Varying an antibody Fv against NifT

The target was NifT, a small protein associated with bacterial nitrogen fixation. The site considered here consisted mostly of beta strands and neighboring loops, with a mixture of charged and nonpolar residues.

Target sequence: MKVMIRRNAAGELSAYVPKKDLEEPIVSQEKPEMWGGTVTLANGWQLVLPEMAEGTTLPITVDARKLAGSDD

Starting Fv: VH: EVQLVQSGAEVKKPGSSVKVSCKASGGTFSKSLISWVRQAPGQGLEWMGGIVPDLGIINYAQKFQGRVTITADESTSTAYMELSSLRSEDTAVYYCARENFITGNGLDSWGQGTLVTVSS VL: NFMLTQPHSVSESPGKTVTISCTRSSGNIGDNYVYWYQQRPGSAPTTVIYRDDERPSGVPDRFSGSIDSSSNSASLTISGLKTEDEADYYCQSEDDTPGILVFGGGTKLTVL

The two are predicted to dock like this:
Amino acid sequence: MKVMIRRNAAGELSAYVPKKDLEEPIVSQEKPEMWGGTVTLANGWQLVLPEMAEGTTLPITVDARKLAGSDD
Amino acid sequence: EVQLVQSGAEVKKPGSSVKVSCKASGGTFSKSLISWVRQAPGQGLEWMGGIVPDLGIINYAQKFQGRVTITADESTSTAYMELSSLRSEDTAVYYCARENFITGNGLDSWGQGTLVTVSS
Amino acid sequence: NFMLTQPHSVSESPGKTVTISCTRSSGNIGDNYVYWYQQRPGSAPTTVIYRDDERPSGVPDRFSGSIDSSSNSASLTISGLKTEDEADYYCQSEDDTPGILVFGGGTKLTVL
Repeated sequence: MKVMIRRNAAGELSAYVPKKDLEEPIVSQEKPEMWGGTVTLANGWQLVLPEMAEGTTLPITVDARKLAGSDD
Repeated sequence: EVQLVQSGAEVKKPGSSVKVSCKASGGTFSKSLISWVRQAPGQGLEWMGGIVPDLGIINYAQKFQGRVTITADESTSTAYMELSSLRSEDTAVYYCARENFITGNGLDSWGQGTLVTVSS
Repeated sequence: NFMLTQPHSVSESPGKTVTISCTRSSGNIGDNYVYWYQQRPGSAPTTVIYRDDERPSGVPDRFSGSIDSSSNSASLTISGLKTEDEADYYCQSEDDTPGILVFGGGTKLTVL
């Protein structure tokens, strides 16, 4: 799905999903730079983010995959 | 670009099993969904199941649950589909197809297909 | 657990426009991407539309995809039909469970 990674008004990282008109803060990250790993949104969604070039700036729209029950 | 090469055609008797291989070259199975899709003569495409090897995800279509086993060997970039308890209705061309599971570009690479004929 | 329903066949003359529908039986068509595949006799399918409305490199811009939420359907539109467009066309979407794919029944396009 298309996901825009950006900072919200509070300066927090967030994920915006245009197809669902849904925006949620990122509350945890598997990798410090988030790219190529899983992030968890405040609504409990887990997204696998693509690998990105070093120094990728925000905001950016990427293709990400929502997982079901990935964090055992 | 990823190329998928499948094992050759097989003729099987009812009640036996078949195992079809699908080897990737020119790319990796990293972040890949490898799907198995069959097509009986004159019929449409039927998804059987798929595997995301590096995430440990395996799913089967309900119709094939209990008869199909999908595995992968990441060291050789090869996926396998085994269908058991073969019937004449299982006569079909069996395709493997690959998608980047993260980006969701769709099944952008297809194997050449493997004809499996089940005849008494 | 849903079905994608396509017309069995469509036909149209060269140079004209055809639309192939793909209707989702349950859930929202807009919640998951729709893909379109072209298959010629004796060949593996190839992608003509991915992620609802995007074209792979090498696919002519006369191929377009769209989503209609009110009818819970996707459409493949082929304008400026050529005889080489005669093929079977399949829509495909994904279940809410990642990695579970569903194909439509397929549509035979005849260009007469």

Every complex described here was a predicted structure, and each effect on binding was computed from that model rather than measured. Residues were numbered sequentially along each chain, not by an antibody scheme. Each candidate carried one substitution and was compared with the reference, meaning the best design up to that point. The first reference was the starting Fv, which could not be placed reliably on the target.

The first candidate, heavy-chain I102L in CDR-H3, underperformed the starting Fv in silico and was set aside. Leucine has the size and hydrophobic character of isoleucine but branches one carbon farther from the backbone. Neither design had a dependable pose, so there were no contacts from which to explain the difference.

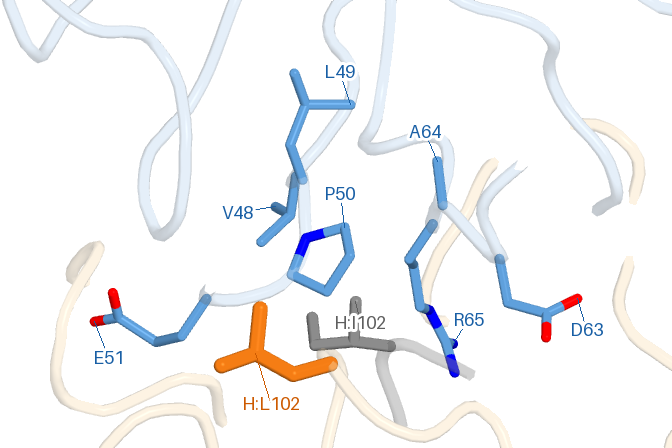
Heavy-chain I102L, with the old side chain in gray, the new one in orange, and target V48, L49, P50, E51, D63, A64 and R65 in blue. Throughout, dashed lines are the polar contacts of just the one model drawn; only those that persist from model to model count as bonds in the text.

At the next position, heavy-chain T103S left predicted binding about the same. Serine kept the hydroxyl of threonine and gave up a methyl group. The placement of the Fv was still uncertain, and the starting design remained the reference.

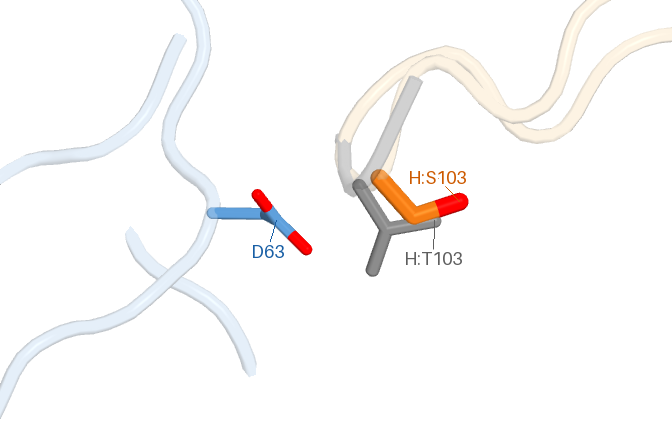
Heavy-chain T103S, shown with target D63.

The candidate carrying heavy-chain G104Q, also in CDR-H3, was predicted to bind more tightly. The Fv now took up a credible pose, with the glutamine lying against target R65. Glycine has no side chain and leaves a loop flexible, so glutamine may have helped by adding contact surface, by restricting the loop, or both. This candidate became the reference.

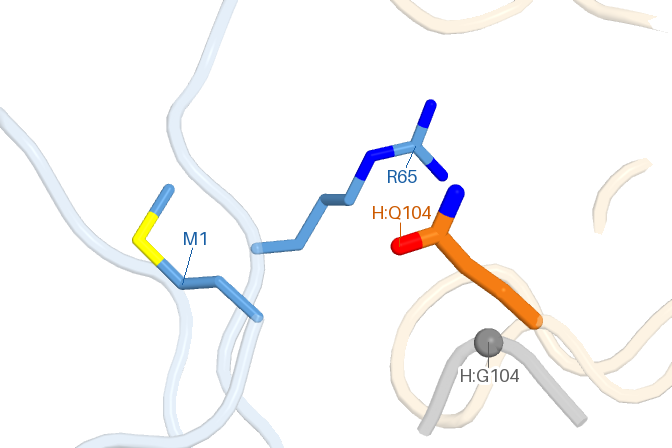
Heavy-chain G104Q, shown with target M1 and R65.

Heavy-chain F101L, in the same loop, was strongly favored by the calculation. Phenylalanine had rested against target R65 and L67, with a hydrogen bond from its backbone to R65. Leucine lost that bond but kept both packing contacts and added target V48.

The pose shifted as well. Heavy-chain K31 gained a salt bridge to target E30 and contact with G37, while losing a hydrogen bond to the backbone of target G36. Heavy-chain L55 moved from target V48 to L67, and heavy-chain I102 also left V48. The smaller aliphatic side chain probably let the whole interface settle into a better fit. F101L joined G104Q in the reference.

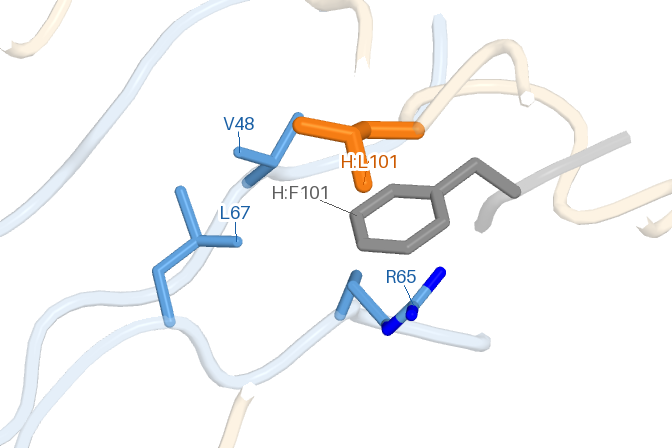
Heavy-chain F101L, shown with target V48, R65 and L67.

With heavy-chain I102W, the Fv was predicted to bind much more weakly. Isoleucine had touched target G36 and P50, whereas tryptophan lay against target E51 instead. Heavy-chain K31 also lost target V48, and heavy-chain L55 lost target L67. The indole ring was perhaps too bulky to sit where isoleucine had, and the reference was retained.

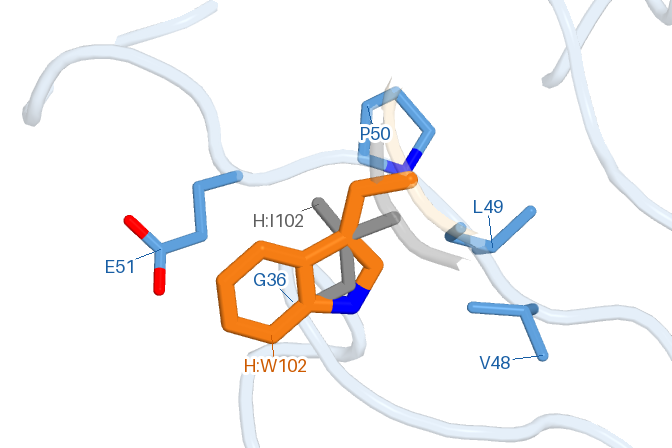
Heavy-chain I102W, shown with target G36, V48, L49, P50 and E51.

Light-chain P98I, in CDR-L3, underperformed by a wide margin in silico and was dropped. Proline had nestled against target K66, L67 and A68, but with isoleucine the complex could no longer be modelled with confidence. Both residues are nonpolar, which suggested that the shape of the proline ring, or its restraint on the backbone, mattered more than hydrophobicity alone.

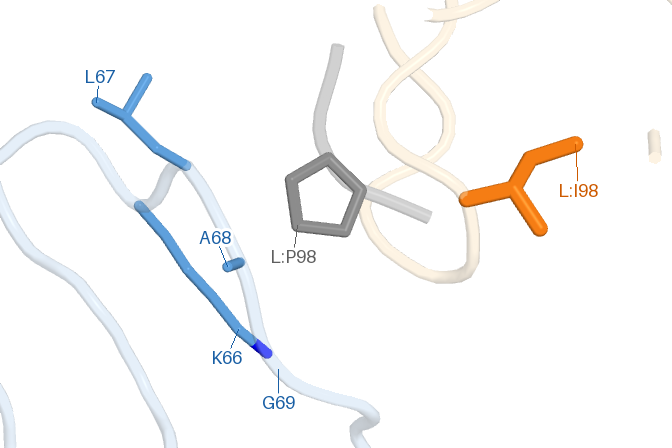
Light-chain P98I laid onto the reference pose, with target K66, L67, A68 and G69.

Back in CDR-H3, heavy-chain L101K was strongly disfavored by the calculation. Leucine had sat among target V48, R65 and L67, while the lysine candidate had no reliable pose. A positive charge there would have faced two hydrophobic side chains and an arginine, a likely reason for the loss. Leucine stayed.

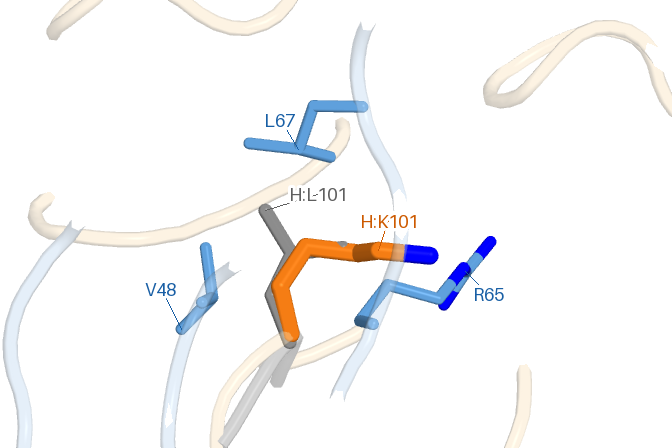
Heavy-chain L101K laid onto the reference pose, with target V48, R65 and L67.

The light-chain E94Q candidate was predicted to bind more weakly and was not kept. This CDR-L3 glutamate had formed a salt bridge with target R65. Glutamine, similar in shape but neutral, made a hydrogen bond instead, and heavy-chain K31 lost its contact with target V48. The negative charge apparently contributed something that an amide could not replace.

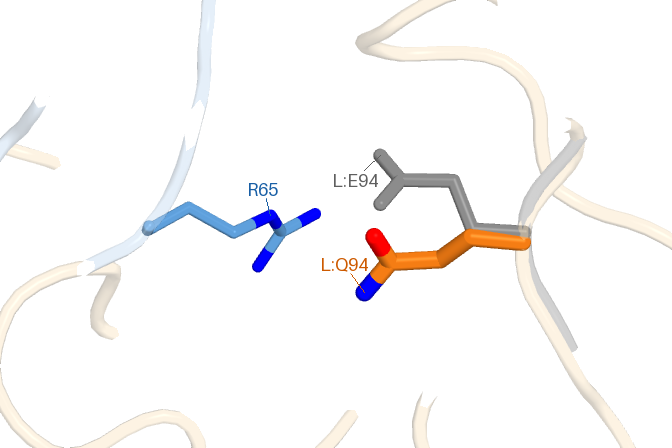
Light-chain E94Q, shown with target R65.

Heavy-chain E99Q made the same chemical change in CDR-H3 and greatly underperformed the reference in silico. Here too a salt bridge to target R65 became a hydrogen bond, with no other change in contacts. The reference, which was retained, thus met one arginine with an acid from each chain, and the heavy-chain charge appeared to be the more important of the two.

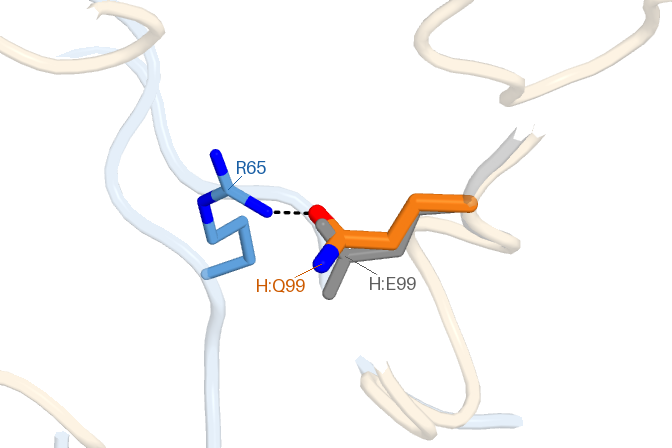
Heavy-chain E99Q, shown with target R65.

In CDR-H1, heavy-chain K31S was disfavored by the calculation and set aside. Lysine had paired with target E30 and lain against target G37 and V48, whereas serine only grazed target G36. Heavy-chain D54 also ended up near target E30, bringing two negative charges together. The cost could have come from the lost packing, the lost salt bridge or this repulsion, and one candidate could not separate them.

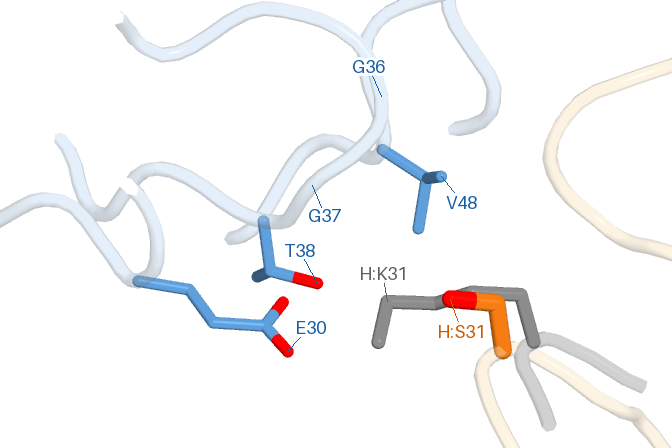
Heavy-chain K31S, shown with target E30, G36, G37, T38 and V48.

Heavy-chain E99D performed on a par with the reference in silico. Aspartate is one methylene shorter than glutamate, yet it still formed the salt bridge to target R65. Read alongside E99Q, this suggested that the position depended on charge more than on exact reach. With no clear gain, glutamate was kept.

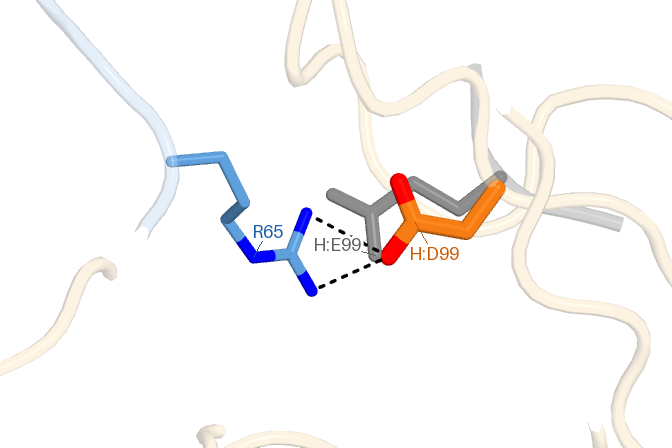
Heavy-chain E99D, shown with target R65.

With heavy-chain Q104P, predicted binding was weaker. In the reference, glutamine had hydrogen bonded to both the side chain and the backbone of target D63 while leaning on target R65. Proline, which has no hydrogen bond donor, kept only the R65 contact. Elsewhere, heavy-chain E99 gained packing against target R65 and heavy-chain I102 against target E51, but heavy-chain K31 parted from target V48 and light-chain Y33 stopped packing against target D63. The new contacts seemingly did not make up for the missing hydrogen bonds, and glutamine stayed.

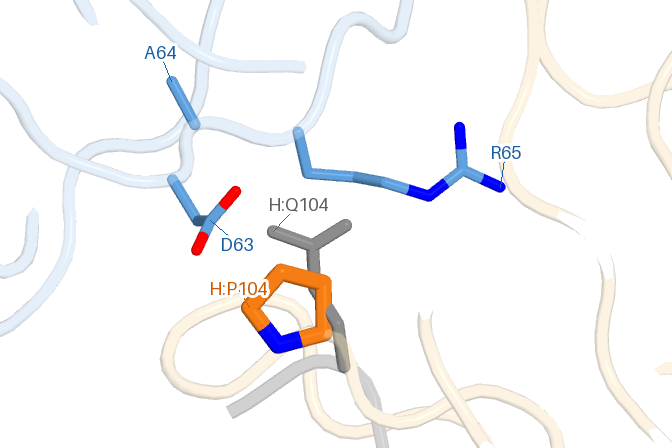
Heavy-chain Q104P, shown with target D63, A64 and R65.

The heavy-chain K31L candidate was predicted to bind about as tightly as the reference and did not replace it. Leucine preserved the contacts with target G37 and V48 but could not form the salt bridge to target E30, and heavy-chain L55 lost touch with target L67. Since serine had been disfavored here and leucine was tolerated, a side chain large enough to pack probably counted for more than the charge.

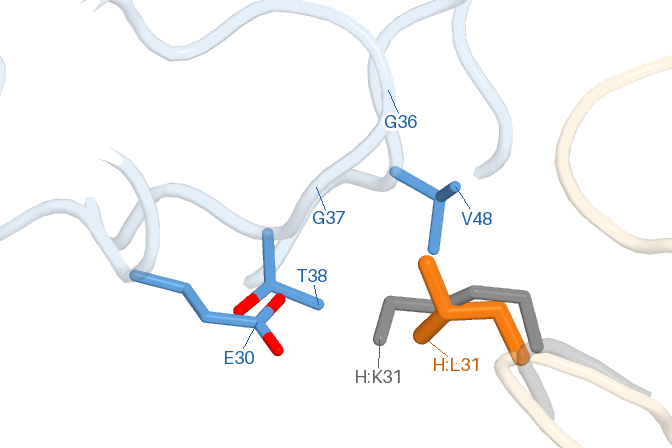
Heavy-chain K31L, shown with target E30, G36, G37, T38 and V48.

Light-chain P98Y was heavily disfavored by the calculation. Where proline had met target K66, L67 and A68, the larger tyrosine made no consistent contact, and heavy-chain K31 lost target V48. As with isoleucine, the result pointed to a need for the compact, rigid proline ring, which remained in the reference.

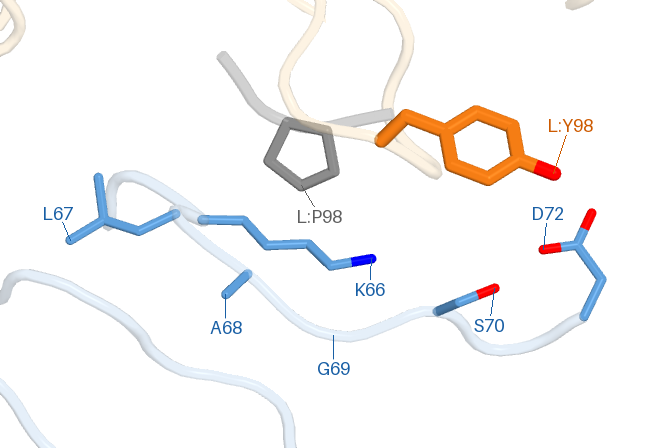
Light-chain P98Y, shown with target K66, L67, A68, G69, S70 and D72.

Nearby in CDR-L3, light-chain D96Y underperformed in silico and was discarded. Aspartate had been close to target D71, a pairing of like charges. Tyrosine removed that apparent repulsion but found no stable partner on the target. The contacts did not explain this outcome, a reminder that relieving a suspect charge pair need not improve a design.

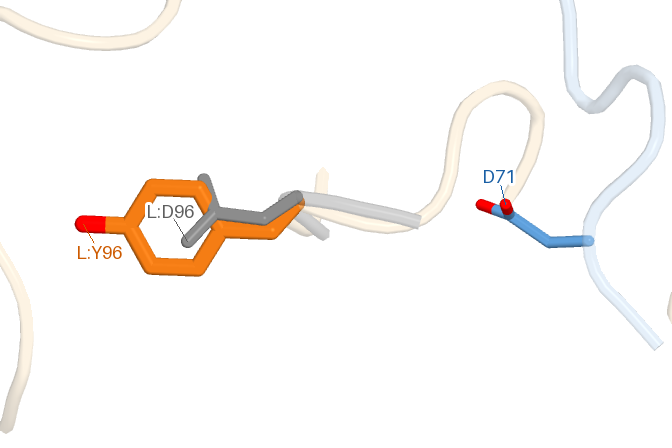
Light-chain D96Y, shown with target D71.

The candidate with heavy-chain I57E, in CDR-H2, was predicted to bind far more weakly. Isoleucine had contacted target L67. Glutamate kept that contact, reached target A68 and hydrogen bonded to its backbone. However, heavy-chain L101 lost target L67, and heavy-chain Q104 lost its hydrogen bond to the side chain of target D63. Placing a charge beside a leucine and disturbing CDR-H3 likely cost more than the local additions returned, so the reference was unchanged.

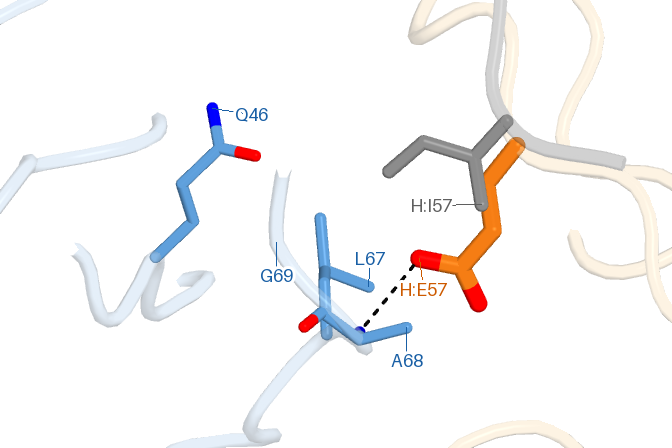
Heavy-chain I57E, shown with target Q46, L67, A68 and G69.

Heavy-chain I102L, now made alongside F101L and G104Q, outperformed the reference in silico and was carried forward. Isoleucine had touched target G36 and P50, while leucine touched only G36. Heavy-chain K31 lost target V48, but heavy-chain Q104 gained a hydrogen bond to the backbone of target A64. The benefit may therefore have been indirect, with the altered branching letting CDR-H3 lie better along the target strand. The same substitution had underperformed in the starting Fv, so its effect depended on the residues around it.

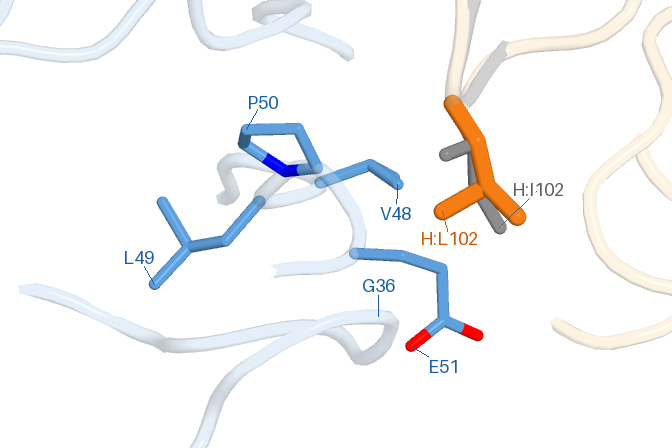
Heavy-chain I102L, shown with target G36, V48, L49, P50 and E51.

That candidate was the best overall. It combined heavy-chain F101L, I102L and G104Q, all in CDR-H3, had a confidently modelled interface, and was predicted to bind much more tightly than the starting Fv.

Final Fv: VH: EVQLVQSGAEVKKPGSSVKVSCKASGGTFSKSLISWVRQAPGQGLEWMGGIVPDLGIINYAQKFQGRVTITADESTSTAYMELSSLRSEDTAVYYCARENLLTQNGLDSWGQGTLVTVSS VL: NFMLTQPHSVSESPGKTVTISCTRSSGNIGDNYVYWYQQRPGSAPTTVIYRDDERPSGVPDRFSGSIDSSSNSASLTISGLKTEDEADYYCQSEDDTPGILVFGGGTKLTVL

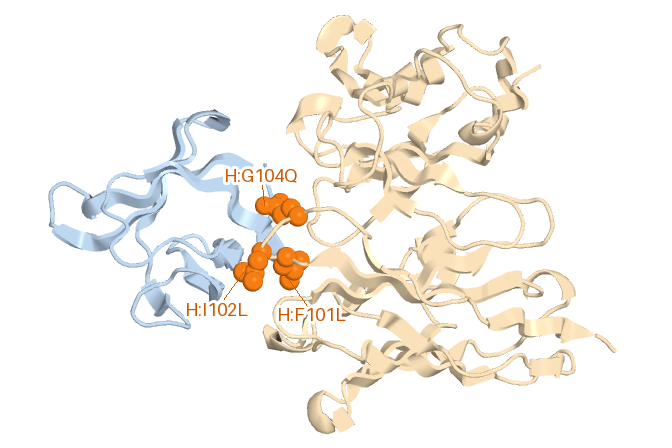
The whole final complex, with the target in pale blue, the Fv in pale orange, and the side chains that differ from the start as orange spheres.

Overall, the predictions favored a binder built around the target strand from D63 to A68. Target R65 was best met by acids at heavy-chain 99, where glutamate and aspartate both served, and at light-chain 94. Target L67 was surrounded by nonpolar side chains from heavy-chain V52, L55, I57 and L101 and light-chain P98. Within that group, leucine was much preferred to phenylalanine at heavy-chain 101, and proline to isoleucine or tyrosine at light-chain 98. Target D63 took hydrogen bonds from light-chain Y33 and heavy-chain Q104, whose amide suited the exposed polar groups of the strand. Near target G36 and G37, the calculation favored leucine at heavy-chain 102 once L101 and Q104 were present, and a side chain large enough to pack, charged or not, at heavy-chain 31.

The changes to avoid, according to the predictions, were neutralizing either acid paired with target R65, putting lysine at heavy-chain 101 or glutamate at heavy-chain 57 beside target L67, and replacing light-chain P98. Tryptophan at heavy-chain 102, glycine or proline at heavy-chain 104, serine at heavy-chain 31 and tyrosine at light-chain 96 were also disfavored.